# Mutating an antibody against TusB

The target is the sulfurtransferase complex subunit TusB from Gammaproteobacteria.

Target sequence: MSSFDTLHILNKSPEHPRAAQCLDLLSEGDALLLTENGVLLLSAGSLPAIGKVFALSPDVSARGVGNMVGNATLVGFGDMVSLSLQARRVISW

Starting antibody Fv, with heavy (HC) and light (LC) chains each numbered sequentially: VH: QVQLVQSGAEVKKPGASVKVSCKAFGYTFTDYYMHWVRQAPGQGLEWVGWIFPKNGITKYAQKFQGRVTMTRDTSISTAYMELSRLRSDDTAVYYCARGIGPDEPWHLGVWGQGTMVTVSS VL: DIQMTQSPSSVSASVGDRVTIACRASQDILIFLNWYQQRPGKAPQLLIYAADNLQSGVPSRFSGSGSGTDFTLTINSLQPEDFATYYCQQYFNNPMTFGGGTKLEIK

Co-folded model of the target and the binder:
């Protein structure tokens, strides 16, 4: 049923302590979804080597970081719901 | 009524460039990603890239990087795709396409009628 | 790039038949798959998004299923207007890629 273990949803900017905690907890088989100020991680160059990274399209657009997406996948709000249903558990940071 | 209307067919020689236009009607042009997708005769579909009209940021498929330029003119709600250094295997119908919602960039629910570009010597 | 393999490449069927079309991804794409219909000489039209969500205005005889690498489009009780080419498309990784298409022909 689930395609991965934990979906980590991060809405904190890269310098926030919760962002570092999120990245430290990220494990093999997890996914990271960047929302709100969390999408600024794309431009900070600190994307994790482990797990699949997604970024919420409207938040990327609003902050002008679309050219920094790299290998992260832009997703819509509906995709965020679908990702949550595919994960065994969800952690919001 | 939401609609995308494209410029007419083009015939080009190898080495030339082509610029296809896509005029948007019935929605807020700057809020939606605009995609370009091509289809060679009798073949499947191939994604070329997208532009976000509000800020002009683009993403291109690596295959087209260096030969494609996507632009827009927000004052007339029109997107453009220019492909340079044309080869015979660039012969295709070129479609513009928009997502089903402003926050749904990959579900291409609105399509232009297509623009045939023929590259022949 | 993620390769999308459709099968069969063509199928002949009669009005009223039930048809299934398969799409296989070269890697796990979760549910990040769309289906399009293209009638001859027309632009593609979105049928199904995110594996199993029916696009507005699409008849309920169309349905999608699957996740991971294996996906299916099902058409129950074929109608004359359903004879077209069908494409799957992944949006899990850039570049977005399409399957080779399945042409559905009248028997």
């Amino acid at each position: 049923m689930s395609s991965f273990d934990t979906l980590h949803i991060l809405n904190k900017s890269p310098e926030h302590p919760r962002a570092a905690q999120c990245l430290d907890l990220l494990s093999e088989g997890d996914a990271l979804l960047l929302t709100e100020n969390g999408v600024l991680l794309l431009s900070a160059g600190s994307l994790p080597a482990i797990g699949k990274v997604f970024a919420l399209s409207p938040d990327v657009s609003a902050r002008g970081v679309g050219n920094m997406v790299g290998n992260a996948t832009l997703v819509g709000f509906g995709d965020m719901v679908s990702l949550s249903l595919q994960a065994r558990r969800v952690i919001s940071w | 009524q939401v609609q995308l209307v494209q410029s007419g067919a083009e015939v080009k020689k190898p080495g030339a460039s082509v610029k296809v236009s896509c005029k948007a009607f019935g929605y807020t042009f700057t809020d939606y990603y605009m995609h370009w997708v091509r289809q060679a005769p009798g073949q499947g579909l191939e994604w070329v890239g997208w532009i976000f009209p509000k800020n002009g940021i683009t993403k291109y498929a690596q295959k087209f990087q260096g030969r494609v330029t996507m632009t827009r003119d927000t004052s007339i709600s029109t997107a453009y795709m220019e492909l340079s250094r044309l080869r015979s295997d660039d012969t295709a119908v070129y479609y513009c396409a928009r997502g089903i919602g402003p926050d749904e960039p990959w579900h291409l629910g609105v399509w232009g009628q297509g623009t045939m570009v023929t590259v022949s010597s | 790039d993620i390769q999308m393999t459709q099968s069969p490449s063509s199928v002949s069927a009669s009005v009223g038949d039930r048809v299934t079309i398969a799409c296989r991804a070269s890697q796990d794409i979760l549910i990040f798959l769309n289906w399009y219909q293209q009638r001859p000489g027309k632009a593609p039209q979105l049928l199904i998004y995110a594996a199993d969500n029916l696009q507005s205005g699409v008849p309920s005889r169309f349905s999608g299923s699957g996740s991971g690498t294996d996906f299916t489009l099902t058409i129950n009780s074929l109608q004359p207007e359903d004879f077209a080419t069908y494409y799957c498309q992944q949006y899990f990784n850039n570049p977005m890629t399409f399957g080779g298409g399945t042409k559905l022909e009248i028997k």

Every structure and every effect on binding described here comes from computation, not from experiment.

## Mutant 1

Tighter or looser binding after HC Y33W?

Prediction: Much looser. In CDR-H1, HC Tyr33 hydrogen-bonds to target Ser61 and rests against target Leu74. Tryptophan is bulkier and lacks the hydroxyl, so it may fit these surroundings poorly, but the mutant yields no reliable structure to check. The starting design remains the baseline.

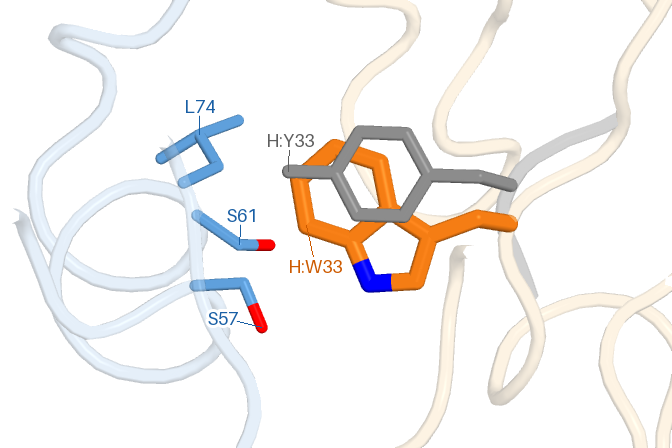
HC Y33W near target Ser57, Ser61 and Leu74, with the old side chain gray, the new one orange and target residues blue. Dashes in these pictures mark polar contacts in a single prediction; the text follows the consensus of the predictions, so the two can differ.

## Mutant 2

Is LC F92Q a gain or a loss for binding?

Prediction: Seemingly a loss, and it is dropped. In CDR-L3, LC Phe92 lies against target Lys52 and Phe54, while its backbone hydrogen-bonds to target Lys52 and Thr73. The mutant cannot be placed with confidence, but flexible, polar glutamine probably substitutes poorly for the ring's packing.

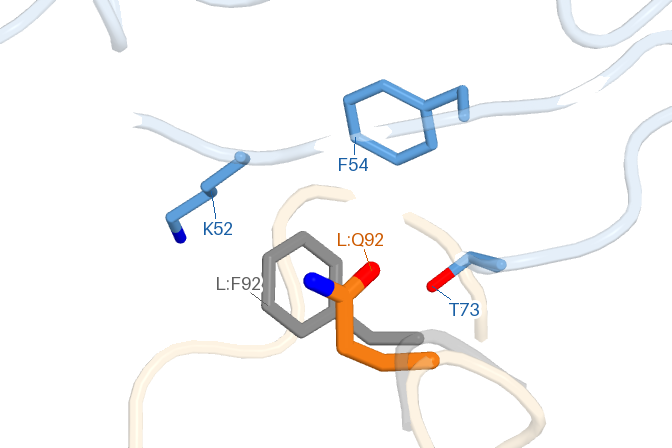
LC F92Q with target Lys52, Phe54 and Thr73.

## Mutant 3

Does LC I31F bind the target less well than the baseline?

Prediction: No, it binds better and becomes the baseline. In CDR-L1, LC Ile31 touches Ser82 and Gln86 on a target helix. Phenylalanine also reaches target Asp79 and Leu83, suggesting that a broad ring covers this helix more fully. Elsewhere, HC Trp50 and Trp106 gain packing, while HC Glu104 and LC Phe92 each lose a hydrogen bond.

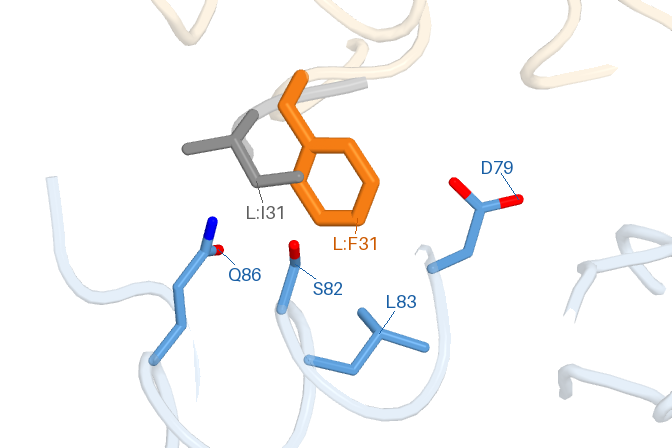
LC I31F with target Asp79, Ser82, Leu83 and Gln86.

## Mutant 4

True or false: HC T58S strengthens binding to the target.

Prediction: False; binding is essentially unchanged. Threonine and serine alike only graze target Asn67 from CDR-H2, so the lost methyl group seems to matter little. Threonine stays.

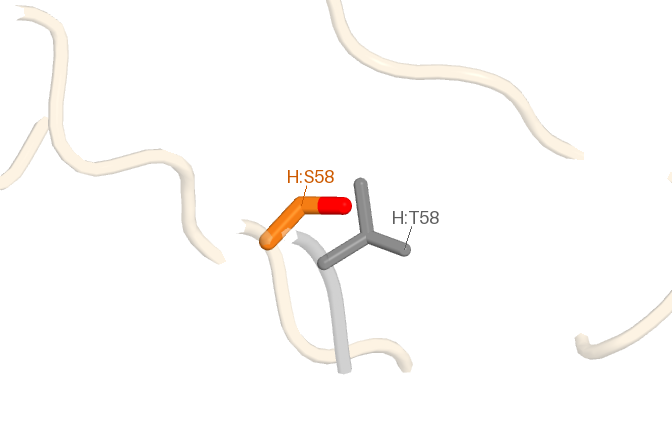
HC T58S, with no target residue close enough to be drawn.

## Mutant 5

Tighter or looser binding after HC W106P + LC F32Y?

Prediction: Much looser, so neither is kept. In the baseline, HC Trp106 of CDR-H3 meets target Leu74, and LC Phe32 sits against target Phe54, Thr73, Val75 and Leu83. Proline removes a large ring and constrains the loop, while tyrosine brings a hydroxyl to a mostly nonpolar patch. Either could be costly, but they are not tested separately and the mutant has no trustworthy structure.

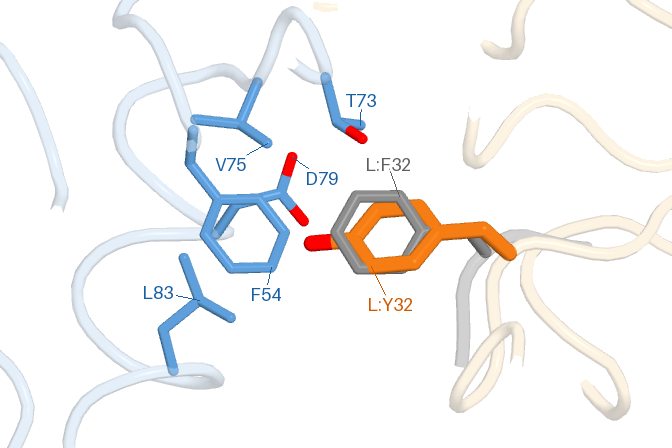
LC F32Y with target Phe54, Thr73, Val75, Asp79 and Leu83.

## Mutant 6

Would you call HC D103I a gain or a loss for binding?

Prediction: Seemingly neither; a wash. HC Asp103 in CDR-H3 contacts target Pro58 and Phe77. Isoleucine keeps Pro58 but trades Phe77 for target Ser57, to which its backbone also hydrogen-bonds. Other HC residues gain contacts too, so the contacts do not explain the lack of benefit. Aspartate stays.

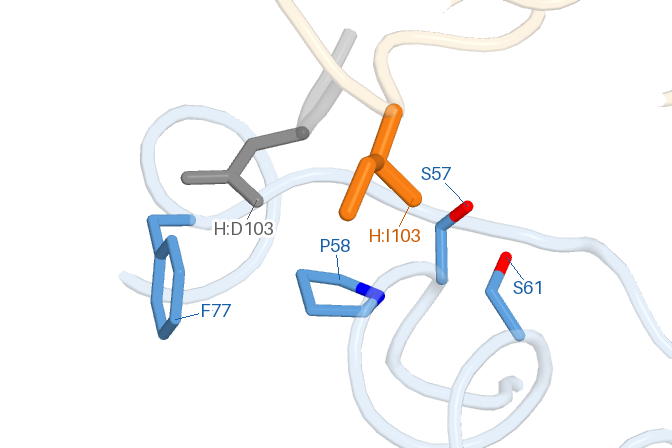
HC D103I with target Ser57, Pro58, Ser61 and Phe77.

## Mutant 7

Does HC D31N + HC F52D bind less well than the baseline?

Prediction: No, it binds better, and both mutations are carried forward. HC position 31 makes no lasting target contact in either form. In CDR-H2, HC Phe52 leans on target Ser61, whereas Asp52 hydrogen-bonds to it. HC Asn55 also gains a bond to that serine's backbone, and HC Ile57 reaches target Gly66. A smaller polar side chain may suit this spot, though neither mutation can be credited alone.

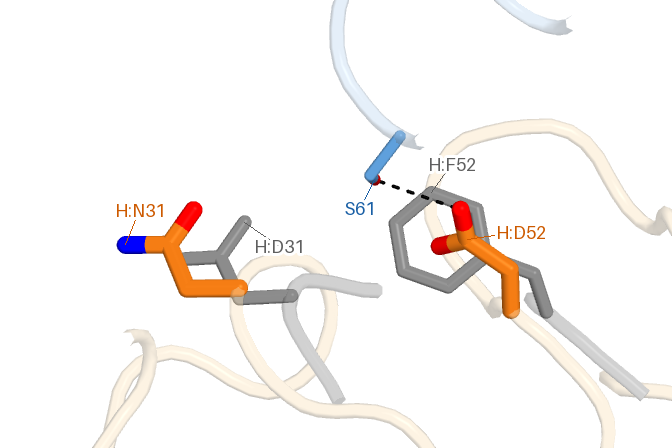
HC D31N + HC F52D with target Ser61.

## Mutant 8

True or false: HC K54H strengthens binding.

Prediction: False; binding gets far weaker, and lysine stays. Both side chains merely brush target Ser61 from CDR-H2. HC Tyr33 loses its packing against that serine, but this hardly explains so large a drop.

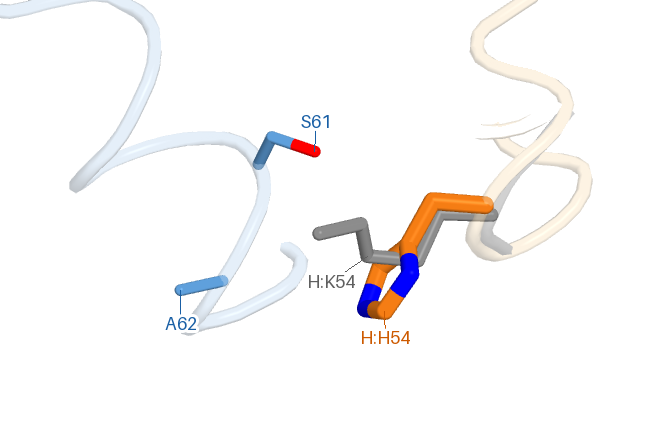
HC K54H with target Ser61 and Ala62.

## Mutant 9

Tighter or looser binding after HC Y33W on the present baseline?

Prediction: Neither, really, so tyrosine stays. HC Tyr33 now rests against target Ser61 without a hydrogen bond, and tryptophan keeps that contact while adding target Leu74. The contrast with mutant 1 suggests that the intervening mutations change what this position tolerates.

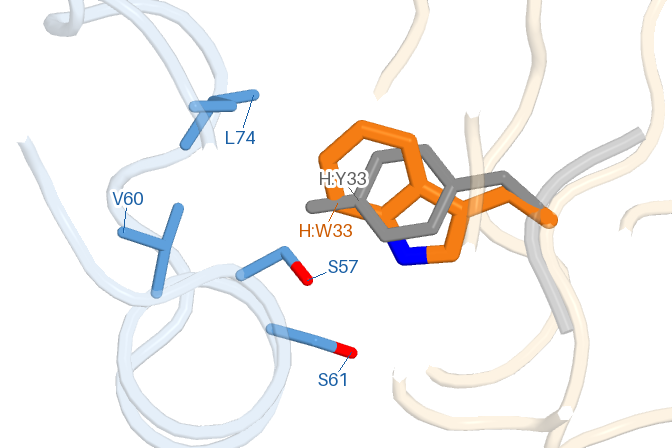
HC Y33W with target Ser57, Val60, Ser61 and Leu74.

## Mutant 10

In your view, is HC Y33L a gain or a loss for binding?

Prediction: Seemingly neither, and the baseline stands. Leucine gives up tyrosine's contact with target Ser61 and only skims target Ser57. In this background, an aromatic ring at HC position 33 appears dispensable.

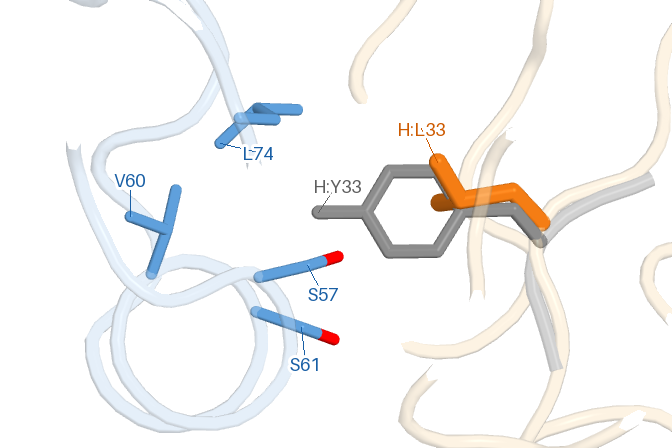
HC Y33L with target Ser57, Val60, Ser61 and Leu74.

## Mutant 11

Does HC D52H + LC F31Q bind less well than the baseline?

Prediction: Yes, less well, and the pair is dropped. HC His52 keeps a hydrogen bond to target Ser61, although HC Asn55 loses its own. LC Gln31 only grazes target Ser82 and Gln86, where phenylalanine covers those residues plus Asp79 and Leu83. Lost helix packing is a plausible cause, but this pair alone cannot establish it.

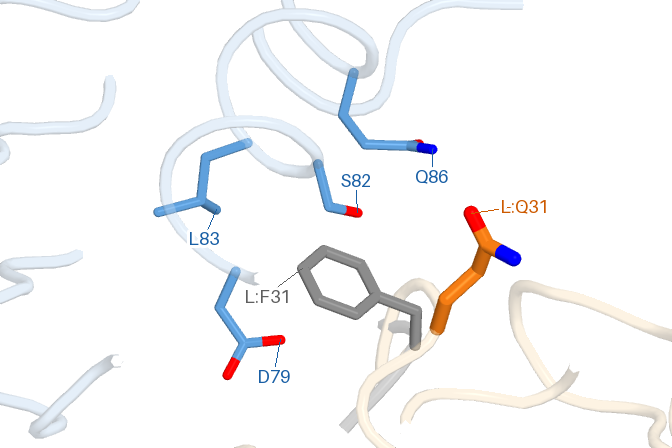
LC F31Q with target Asp79, Ser82, Leu83 and Gln86.

## Mutant 12

True or false: HC D52H alone strengthens binding.

Prediction: False; binding is essentially unchanged, and aspartate stays. Here histidine loses the hydrogen bond to target Ser61 and scarcely reaches it. New bonds from HC Asp103 to target Ser61 and from HC Tyr33 to target Ser57 may compensate. This points to LC F31Q as the likelier source of the loss in mutant 11.

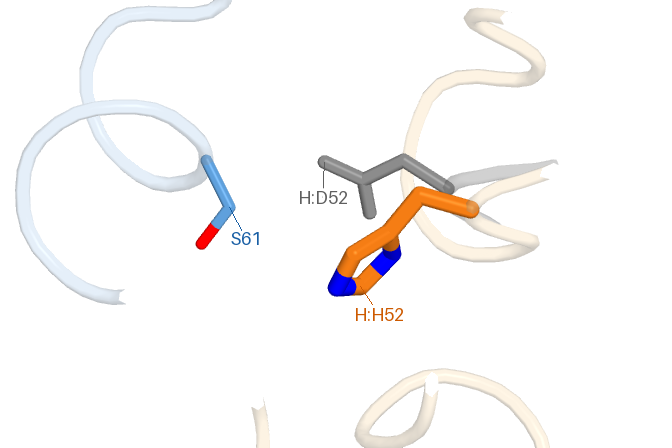
HC D52H with target Ser61.

## Mutant 13

Tighter or looser binding after LC F31V?

Prediction: Looser, so phenylalanine stays. Its broad contact with the helix shrinks to a light touch on target Ser82 and Gln86, and HC Pro105 loses its packing against target Ser57. Valine is hydrophobic but apparently too short to cover this surface.

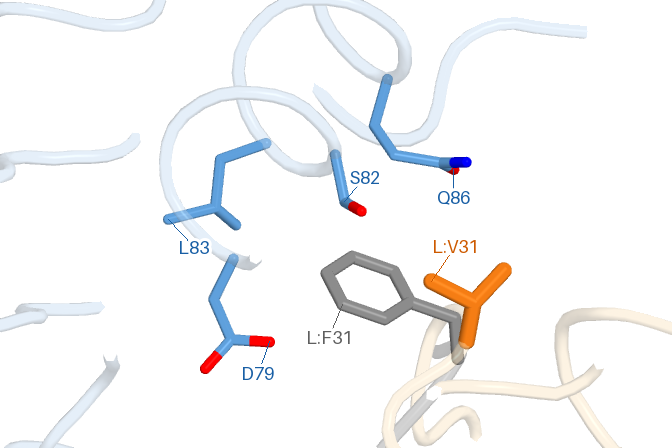
LC F31V with target Asp79, Ser82, Leu83 and Gln86.

## Mutant 14

Would you judge HC P105I a gain or a loss for binding?

Prediction: Seemingly a gain, and it joins the baseline. In CDR-H3, HC Pro105 sits against target Ser57, whereas isoleucine meets target Leu74. HC Tyr33 also reaches that leucine, and HC Asp103 gains contact with target Gly76 and a hydrogen bond to the backbone of target Phe77. A better hydrophobic match and a less constrained loop may both contribute.

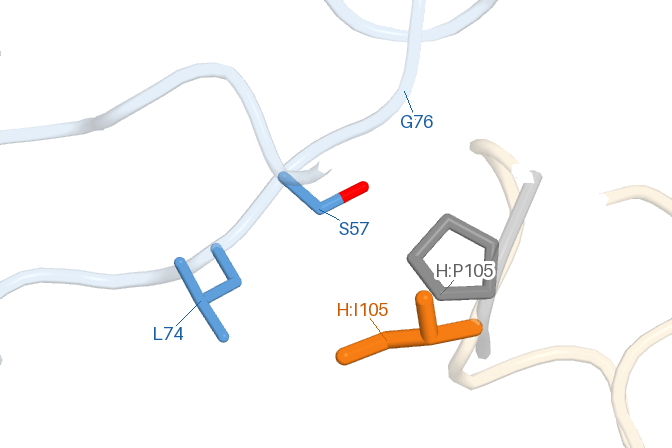
HC P105I with target Ser57, Leu74 and Gly76.

## Mutant 15

Does LC F31Y + LC F32W bind less well than the baseline?

Prediction: Yes, far less well, and neither is kept. LC Tyr31 gains a hydrogen bond to target Ser82 but loses target Asp79 and Leu83. LC Trp32 retains phenylalanine's contacts and adds target Asp79, while LC Tyr91 loses both its hydrogen bond and its packing there. The larger side chains may crowd this patch, though their separate effects are unknown.

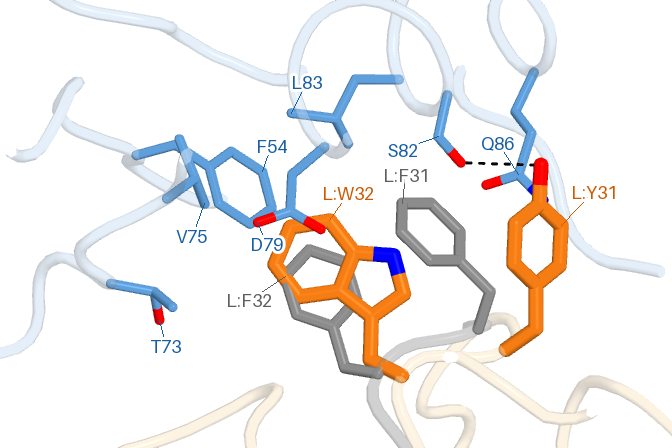
LC F31Y + LC F32W with target Phe54, Thr73, Val75, Asp79, Ser82, Leu83 and Gln86.

## What does TusB want from a binder?

The best design carries HC D31N + HC F52D + HC P105I + LC I31F. It is predicted to bind far better than the start, with a confidently modelled interface.

Final sequence: VH: QVQLVQSGAEVKKPGASVKVSCKAFGYTFTNYYMHWVRQAPGQGLEWVGWIDPKNGITKYAQKFQGRVTMTRDTSISTAYMELSRLRSDDTAVYYCARGIGPDEIWHLGVWGQGTMVTVSS VL: DIQMTQSPSSVSASVGDRVTIACRASQDILFFLNWYQQRPGKAPQLLIYAADNLQSGVPSRFSGSGSGTDFTLTINSLQPEDFATYYCQQYFNNPMTFGGGTKLEIK

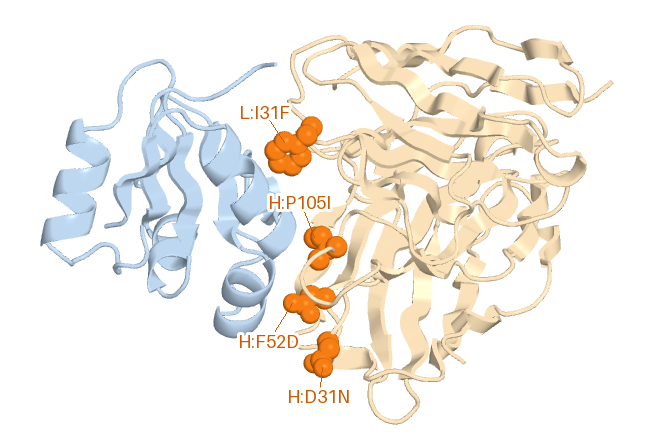
The final complex, with the target pale blue, the binder pale orange and side chains that differ from the start as orange spheres.

On the LC, the predictions favor three phenylalanines: Phe31 across the target helix from Asp79 to Gln86, Phe32 on the nonpolar patch around target Val75, and Phe92 against target Lys52 and Phe54. Beside them, LC Tyr91 hydrogen-bonds to target Asp79.

On the HC, they favor hydrophobic Ile105 next to Trp106 at target Leu74, and probably a polar residue at position 52, facing target Ser61. HC positions 33, 58 and 103 tolerate the substitutions tried, although tryptophan at 33 depends on the background.

The predictions argue against valine or glutamine at LC 31, glutamine at LC 92, histidine at HC 54, HC W106P + LC F32Y, and enlarging LC 31 and 32 together.